# Substitutions in a nanobody against an HK97 gp10 family phage protein

The target is an HK97 gp10 family phage protein from Gammaproteobacteria.

Target sequence: MMDIEGYIKALEKARNALDQAADKILDEATKLRSEYWSSATSEDEKARYSFNVVKQESTIRIRWARMTPFRKAGGDIYRVVPKYLTINKGETYPVSKFKDAGPRELSLIVMYEAQLTTLRAELKKNRSIRQLISRRITENKKLL

Starting nanobody, numbered sequentially along its chain: EVQLVESGGGLVQAGGSLRLSCVASGISLKSSIMAWYRQPPGNERDWVATIMRKKTQYADSVKGRFTVSRDNAKNTLYLQMNSLEPEDTATYYCWDYKKDIWGQGTLVTVSS

Predicted starting complex, target first:
């Protein structure tokens, strides 16, 4: 008779390893965000768009936003509020979502978005494997 | 002096192909981000394609039909346009990120 508790623990270990792998993708996306912003704001350029990397539970999302500055009395910027762009199909933001980007910013957006598309695809694959493992854990727990 | 000069435009029937060239002088294309834009008659300039080193990105309307490439030895950027449609009619411009300069454009007319 198979050791059901040992099997469950092995599956939980595999699931934790997938979460660690997803965190590596999170780290890469975070690094890309810093690189993008540094490039987009170089030479006194005012960047209008950035992407944010958000982790909620086991889900990591990489989303583009138009960055809206809020000013206090006296004209100083006190905060920048993201207005997130919507994506209705696929894993890639179309260029049409970046209406106000000049040629320099748009060049960076399209080149970074290509890399982010790859990361979103890997996150989707990671999530799918994680769901299968979680299902196996749940089913095997019923045998205890 | 830095210059970009486009060529290869002309009249072509729908379904046809054209290859545009953009020759750079005074600047090396090897390490620069370069792009193709187009301006249809009476409309704003629209992004077509971007190349950085070996990586390329395309507007959805041209993806699969257009290919951007670069010949570093000739300091030339190319746009291969296949399966042309009347909606592709425009003046085509190349653009350089480093100097933020445009060529003078080459007219492409696609007839039905």
């Amino acid at each position: 008779m198979m050791d059901i508790e040992g099997y469950i623990k092995a599956l939980e270990k595999a699931r934790n390893a997938l979460d660690q792998a997803a965190d590596k993708i999170l780290d890469e996306a975070t690094k890309l965000r810093s690189e993008y912003w540094s490039s987009a704001t170089s030479e006194d350029e005012k960047a209008r768009y950035s992407f944010n990397v958000v982790k909620q539970e086991s889900t990591i999302r990489i989303r583009w936003a138009r960055m809206t500055p809020f000013r206090k009395a006296g004209g100083d910027i006190y905060r920048v509020v993201p207005k997130y762009l919507t994506i209705n199909k696929g894993e890639t933001y179309p260029v049409s979502k970046f209406k106000d980007a000049g040629p320099r910013e748009l060049s960076l957006i399209v080149m970074y978005e290509a890399q982010l598309t790859t990361l979103r695809a890997e996150l989707k694959k990671n999530r799918s494997i994680r769901q299968l493992i979680s299902r196996r854990i749940t089913e095997n727990k019923k045998l205890l | 002096e830095v210059q970009l000069v486009e060529s290869g435009g002309g009249l072509v029937q729908a379904g046809g192909s054209l290859r545009l060239s953009c020759v750079a002088s005074g600047i090396s294309l090897k390490s620069s981000i370069m792009a193709w834009y187009r301006q249809p008659p009476g409309n704003e300039r629209d992004w077509v394609a971007t190349i950085m080193r070996k990586k390329t990105q395309y507007a959805d309307s041209v993806k699969g039909r257009f290919t951007v490439s670069r010949d570093n030895a000739k300091n030339t950027l190319y746009l291969q346009m296949n399966s042309l449609e009347p909606e592709d009619t425009a003046t085509y411009y190349c653009w350089d990120y480093k100097k933020d300069i445009w060529g003078q454009g080459t007219l492409v007319t696609v007839s039905s």

All structures and binding effects described here are computed predictions, not measurements.

## 1. Ile33Met

What happens when the nanobody's CDR1 takes Ile33Met, trading a branched side chain for a flexible one? Predicted binding is reduced. Ile33 only grazes target Ser107 and Leu108, and the methionine design cannot be placed reliably on the target, so its contacts offer no explanation. The starting nanobody remains the baseline, the design on which the next substitution is made.

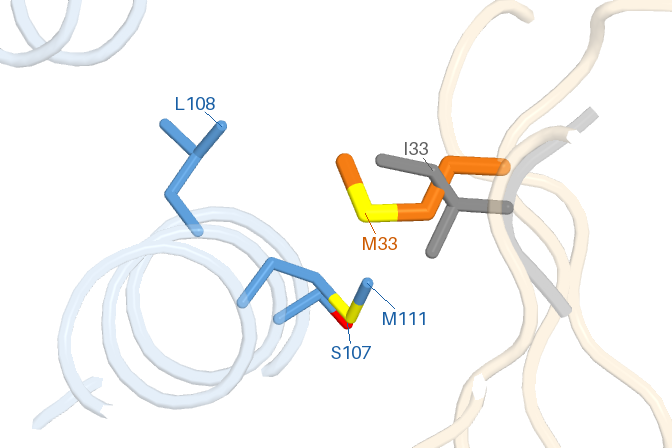
Ile33Met, with the old side chain gray, the new one orange, and target Ser107, Leu108 and Met111 blue. In every panel, a dashed line is a polar contact in that particular model; a bond that most other predictions lack is treated as absent in the text.

## 2. Thr56Ala

Does shortening a CDR2 side chain with Thr56Ala matter? It is predicted to improve binding, and this design becomes the baseline. Thr56 brushes target Met111, whereas alanine makes no consistent contact. The threonine hydroxyl appears dispensable, though the contacts do not explain the gain.

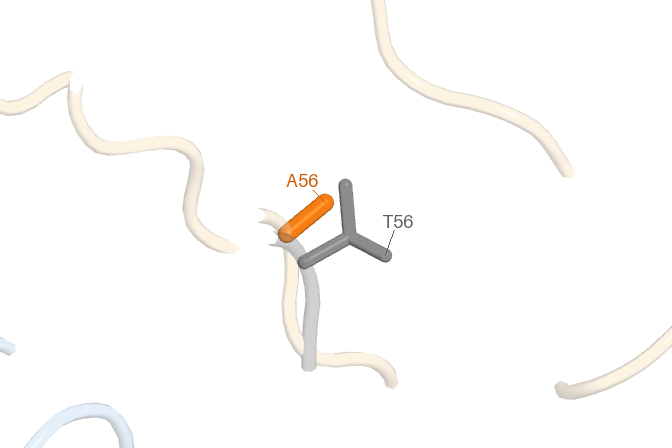
Thr56Ala, with no target residue near enough to draw.

## 3. Ile33Asp + Thr50Ile + Lys55Ser

How does Ile33Asp + Thr50Ile + Lys55Ser, spanning CDR1 and CDR2, fare? Predicted affinity falls sharply, and the baseline stands. Thr50 rests against target Ser107, Val110 and Met111, while Ile33 and Lys55 make only glancing contacts. The new design has no dependable placement. A charge near hydrophobic target Leu108 or extra bulk at binder position 50 could be responsible.

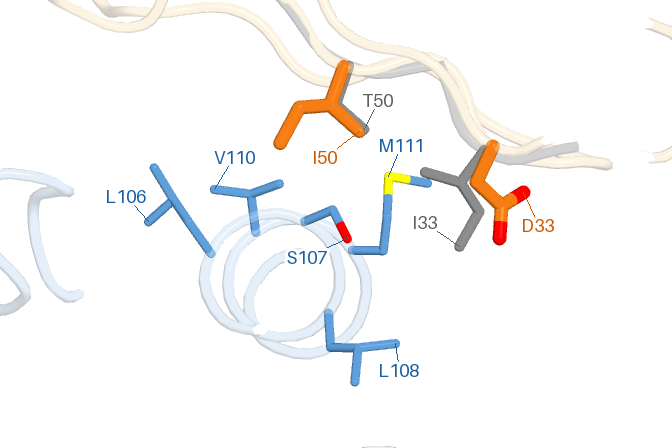
Thr50Ile + Ile33Asp laid onto the baseline pose, beside target Ser107, Leu108, Val110 and Met111.

## 4. Lys55Gln

What does removing a CDR2 charge with Lys55Gln do? Predicted binding is essentially unchanged, so the baseline keeps lysine. Both side chains just reach target Met111, which suggests that the positive charge contributes little here.

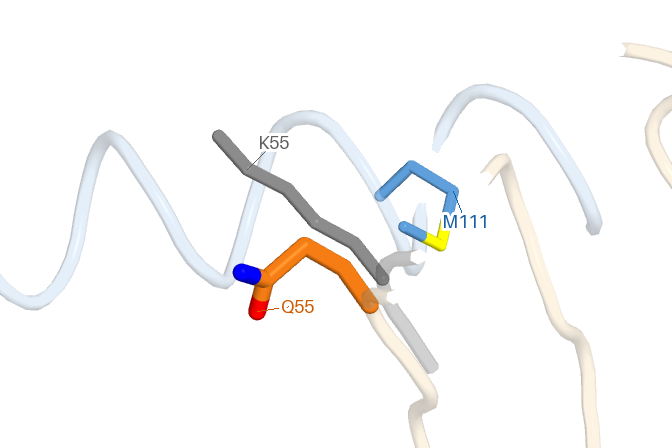
Lys55Gln beside target Met111.

## 5. Tyr97Phe + Lys99His + Asp100Ser

How does CDR3 respond to Tyr97Phe + Lys99His + Asp100Ser? The combination is predicted to impair binding severely and is dropped. In the baseline, Tyr97 lies against target Arg104 and Leu108, and its backbone hydrogen-bonds to Arg104. Lys99 and Asp100 skim that same arginine. Phenylalanine keeps the ring and loses the hydroxyl, but with three substitutions and an uncertain pose, we cannot blame that loss.

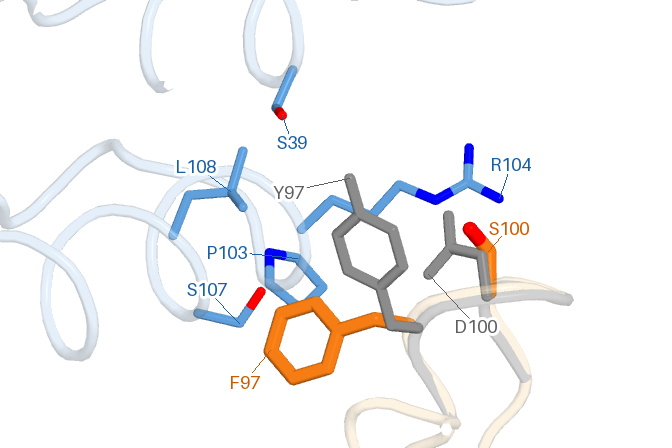
Tyr97Phe + Asp100Ser overlaid on the baseline pose, with target Pro103, Arg104 and Leu108.

## 6. Lys55Ile + Gln57Phe + Lys99Trp

What if three polar side chains in CDR2 and CDR3 turn hydrophobic, through Lys55Ile + Gln57Phe + Lys99Trp? Predicted binding is greatly reduced, and the baseline holds. Gln57 sits against target Val110, Met111 and Ala114, while both lysines are peripheral. That patch is nonpolar, but a rigid phenyl ring may fit it poorly. No trustworthy pose is available to check this idea.

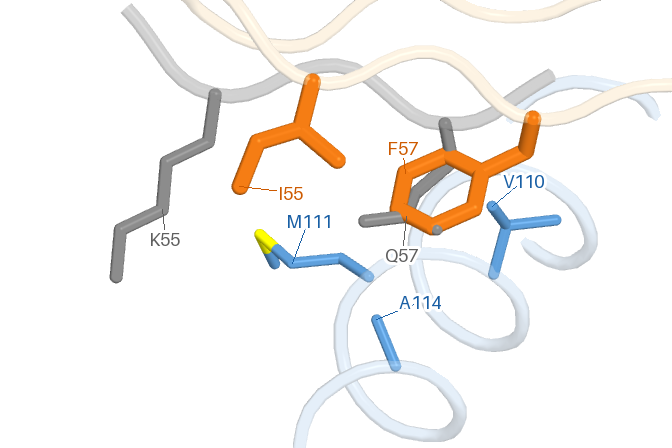
Gln57Phe + Lys55Ile near target Val110, Met111 and Ala114.

## 7. Ser28Thr + Met52Asn + Gln57Val

Which way does Ser28Thr + Met52Asn + Gln57Val move the prediction? Predicted affinity rises, and all three substitutions enter the baseline. Position 28, in CDR1, has no persistent target contact with either residue. In CDR2, Asn52 leans on target Met111 as methionine did, and Val57 keeps target Val110 and Met111 while giving up Ala114. A compact nonpolar valine plausibly suits this surface, although no single substitution can take the credit.

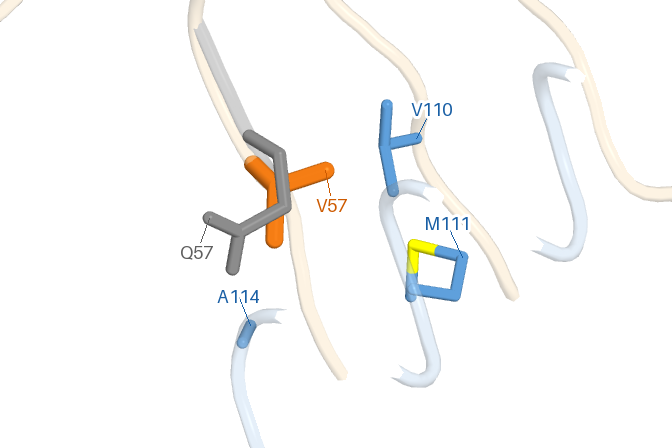
Gln57Val with target Val110, Met111 and Ala114.

## 8. Asn52Gly

What follows when Asn52Gly removes a CDR2 side chain altogether? Predicted binding is reduced, so asparagine stays. Close contact with target Met111 dwindles to a light touch. Over in CDR3, Asp100 settles against target Arg104, but the Lys98 backbone loses its hydrogen bond to that residue. Glycine may both uncover the methionine and loosen the loop.

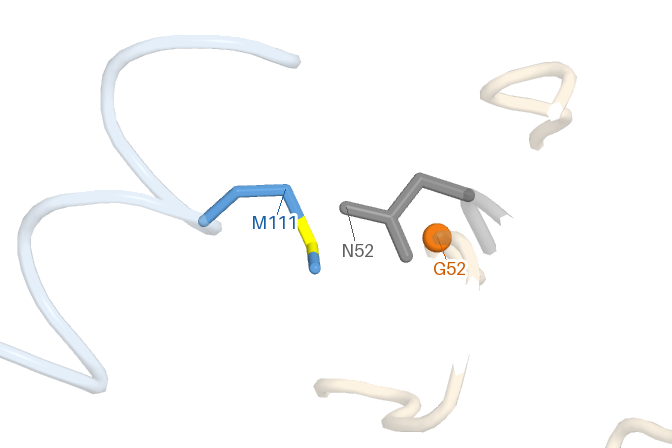
Asn52Gly next to target Met111.

## 9. Thr50Val + Asn52Arg + Lys99Ser

And what of Thr50Val + Asn52Arg + Lys99Ser? Predicted affinity stays about level, and the baseline is retained. Valine, similar in shape to threonine, preserves the contacts with target Ser107, Val110 and Met111. Arg52 still meets Met111, Ser99 remains marginal at target Arg104, and the binder's Val57 picks up target Ala114. Position 52 thus seems to accept quite different side chains that can reach the methionine.

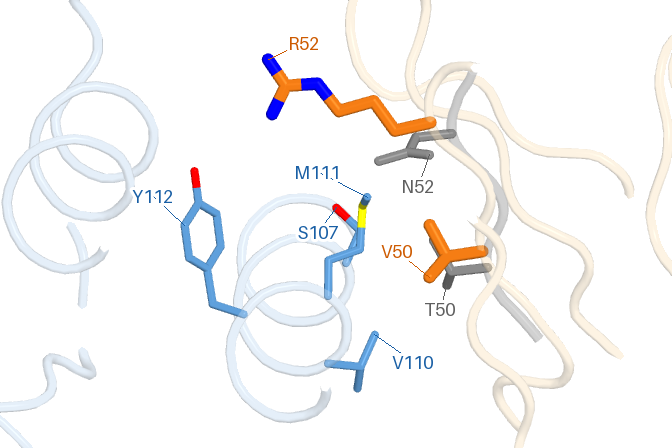
Thr50Val + Asn52Arg with target Ser107, Val110, Met111 and Tyr112.

## 10. Val57Glu + Tyr97Trp + Asp100Glu

Where does enlarging three side chains with Val57Glu + Tyr97Trp + Asp100Glu lead? Predicted affinity falls steeply, and the design is set aside. Its placement is unreliable, so we can reason only from the baseline. Glu57 would bring a charge to nonpolar target Val110 and Met111. The binder's Asp100 already lies near target Glu45, and a longer acid might increase the repulsion. Tryptophan also changes the ring facing target Arg104 and Leu108.

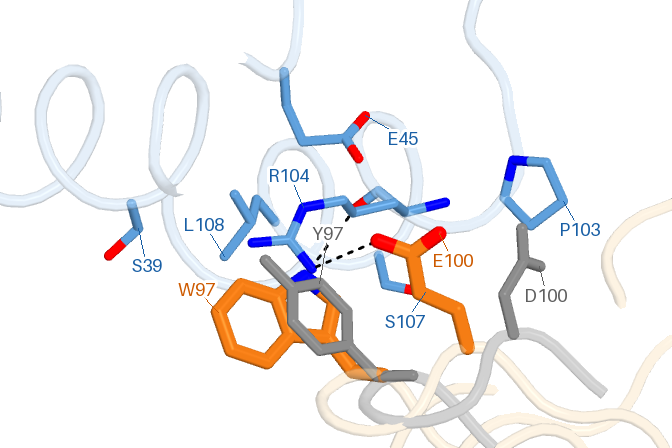
Tyr97Trp + Asp100Glu with target Glu45, Pro103, Arg104 and Leu108.

## 11. Val57Leu

How much difference does one extra carbon make in Val57Leu? Predicted binding is greatly reduced, and valine is kept. Val57 nestles against target Val110 and Met111, whereas the leucine design finds no convincing pose. Since both residues are hydrophobic and nothing else changes, shape is the likely issue: leucine branches farther from the backbone and may be harder to accommodate.

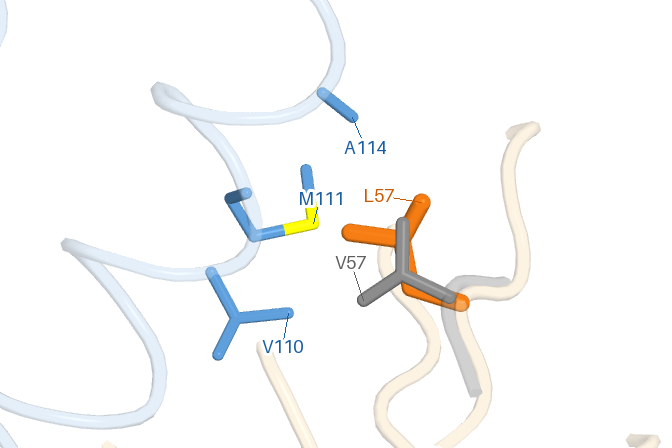
Val57Leu beside target Val110, Met111 and Ala114.

## 12. Arg53Lys

Does exchanging one basic CDR2 residue for another, Arg53Lys, register? Predicted binding is about the same, and the baseline keeps arginine. Neither residue holds a regular contact with the target, consistent with a position outside the interface.

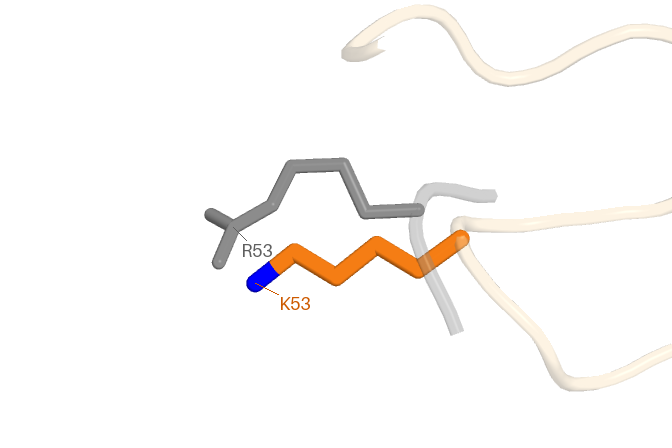
Arg53Lys, with no target residue within drawing distance.

## 13. Lys98Tyr

What should we expect from Lys98Tyr in CDR3? It is predicted to impair binding strongly, so lysine remains. Both residues hydrogen-bond to target Arg104 through their backbone, and the contacts therefore leave the loss unexplained. A residue that interacts through its backbone is not necessarily free to change its side chain.

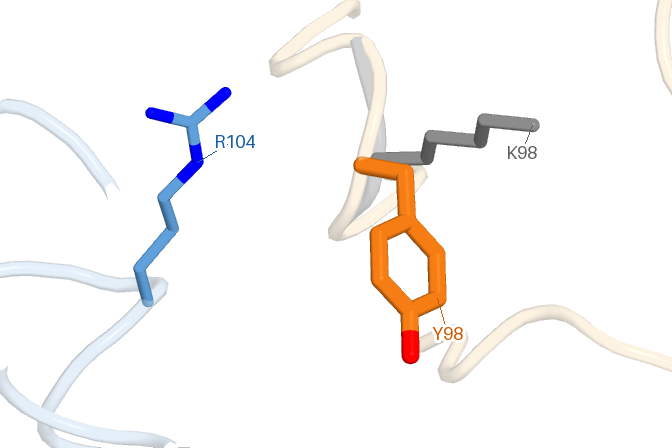
Lys98Tyr with target Arg104.

## 14. Ile33Gln + Thr50Ala + Lys98Leu

How does Ile33Gln + Thr50Ala + Lys98Leu, with a substitution in each CDR, turn out? Predicted affinity falls a long way, and none is carried forward. Alanine would offer less surface to target Ser107, Val110 and Met111 than Thr50 does. The other two replace a residue grazing Ser107 and the lysine whose backbone bonds to target Arg104. The new pose is too uncertain to separate these effects.

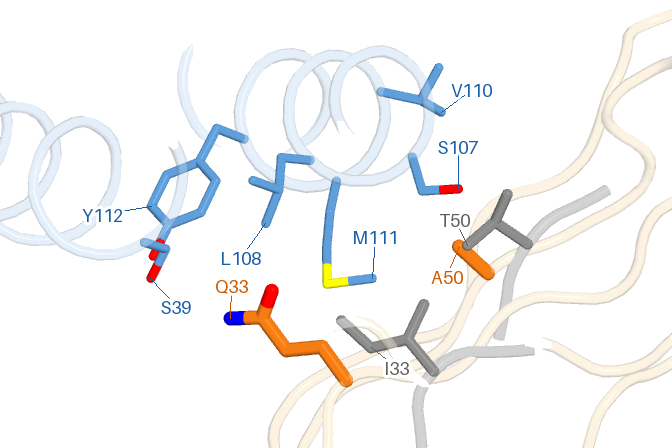
Thr50Ala + Ile33Gln near target Ser107, Leu108, Val110 and Met111.

## 15. Ile33Met + Lys55Tyr + Lys99Glu

What happens with Ile33Met + Lys55Tyr + Lys99Glu, which also touches each CDR? Predicted binding is improved, giving a new baseline. Where Lys55 only brushed target Met111, Tyr55 lies against Met111 and Gln115, hydrogen-bonding to the Met111 backbone and to Gln115. Met33 sits more closely on target Ser107, and Glu99 stays at the fringe of target Arg104. Meanwhile, the binder's Thr50 loses its close contact with Ser107, and Val57 with target Val110.

Tyrosine's ring and hydroxyl suit a spot where nonpolar and polar groups meet, making it a plausible contributor, though it is not tested alone. Ile33Met by itself reduced predicted binding in the first design, so its effect may be outweighed here or depend on context.

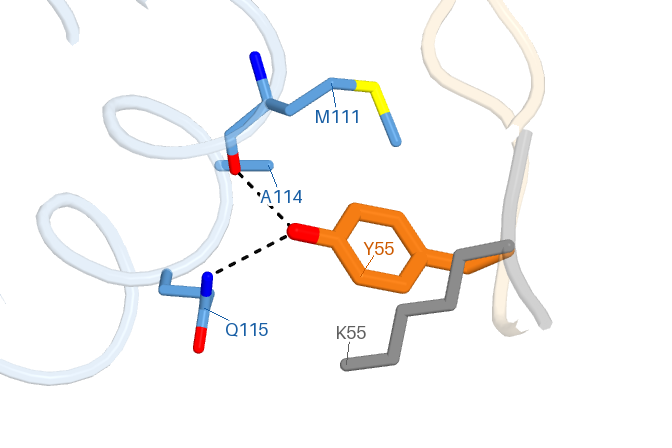
Lys55Tyr with target Met111, Ala114 and Gln115.

## 16. Met33Tyr + Tyr55Gln + Val57Tyr

What if the tyrosines sit elsewhere, as in Met33Tyr + Tyr55Gln + Val57Tyr? Predicted binding is sharply reduced, and the baseline stands. This removes the ring beside target Met111 and Gln115, and adds bulky rings where Met33 meets target Ser107 and Val57 meets Met111. Lost contacts and crowding are both plausible, but the design's position on the target is unresolved.

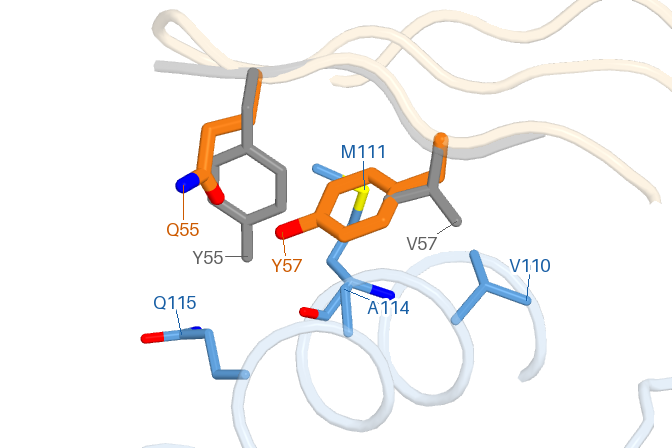
Val57Tyr + Tyr55Gln superimposed on the baseline pose, with target Val110, Met111, Ala114 and Gln115.

## 17. Thr50Asn + Asn52Ile + Asp100Gln

How does Thr50Asn + Asn52Ile + Asp100Gln compare? It is predicted to impair binding greatly and is not adopted. Thr50 and Asn52 both press against target Met111, while Asp100 skirts target Pro103 and Arg104. A polar amide at position 50 or branching at 52 might disturb the fit around the methionine, though no reliable pose confirms either.

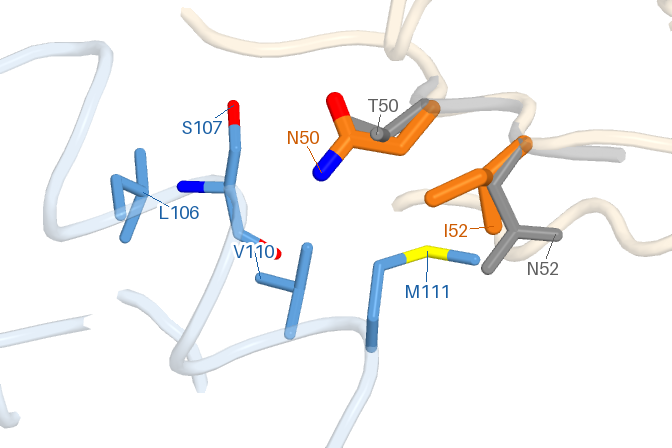
Thr50Asn + Asn52Ile laid onto the baseline pose, near target Leu106, Ser107, Val110 and Met111.

## 18. Tyr97Trp + Glu99Asp + Asp100Thr

What does Tyr97Trp + Glu99Asp + Asp100Thr do in CDR3? Predicted affinity falls, leaving the baseline in place. Trp97 retains target Arg104 and Leu108 but lacks tyrosine's contact with Ser107. The hydrogen bond from its own backbone gives way to one with the backbone of Arg104. Asp99 loses regular contact, and Thr100 only grazes Arg104. The binder's Met33 gains target Leu108, yet Lys98 loses its backbone hydrogen bond, suggesting a less favorable seating of the loop.

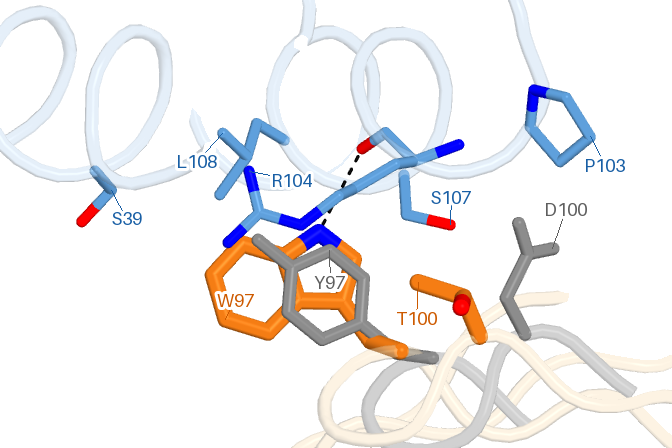
Tyr97Trp + Asp100Thr with target Pro103, Arg104, Ser107 and Leu108.

## What the predictions favor

The best design overall is design 15, which carries Ser28Thr + Ile33Met + Met52Asn + Lys55Tyr + Thr56Ala + Gln57Val + Lys99Glu. Its predicted binding is greatly improved over the start, and its interface is modelled with moderate confidence.

Final sequence: EVQLVESGGGLVQAGGSLRLSCVASGITLKSSMMAWYRQPPGNERDWVATINRKYAVYADSVKGRFTVSRDNAKNTLYLQMNSLEPEDTATYYCWDYKEDIWGQGTLVTVSS

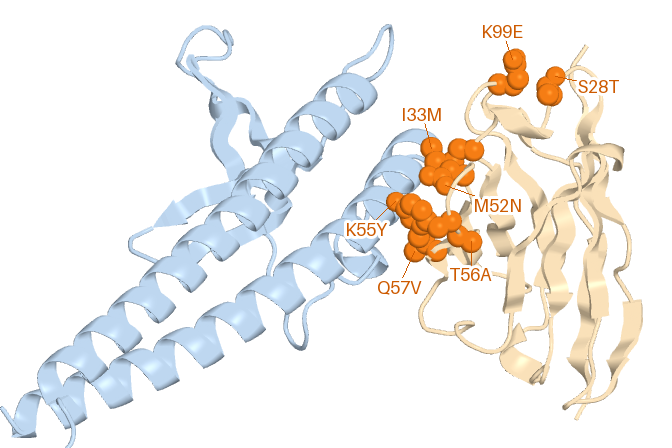
The final complex, with the target pale blue, the binder pale orange, and side chains that differ from the start as orange spheres.

The predictions favor a binder that covers the helical target surface from Pro103 to Gln115. Framework Trp47 covers target Val95, Leu106 and Val110, while the binder's Trp95 and Trp102 meet Pro103, although none of these tryptophans is varied. In CDR3, the favored arrangement keeps Tyr97 and Lys98, with both backbones hydrogen-bonded to target Arg104.

Around target Met111, the favored CDR2 has a small branched threonine or valine at 50, a side chain that reaches the methionine at 52, tyrosine extending to target Gln115 at 55, alanine at 56 and compact valine at 57. Methionine at binder position 33 is supported only in combination.

The clearest things to avoid in the binder are glycine at 52, leucine at 57 and tyrosine at 98, each predicted to impair binding alone. Aromatic or acidic residues at 57 and replacements for Tyr97 also look unfavorable, though that evidence comes only from combined substitutions.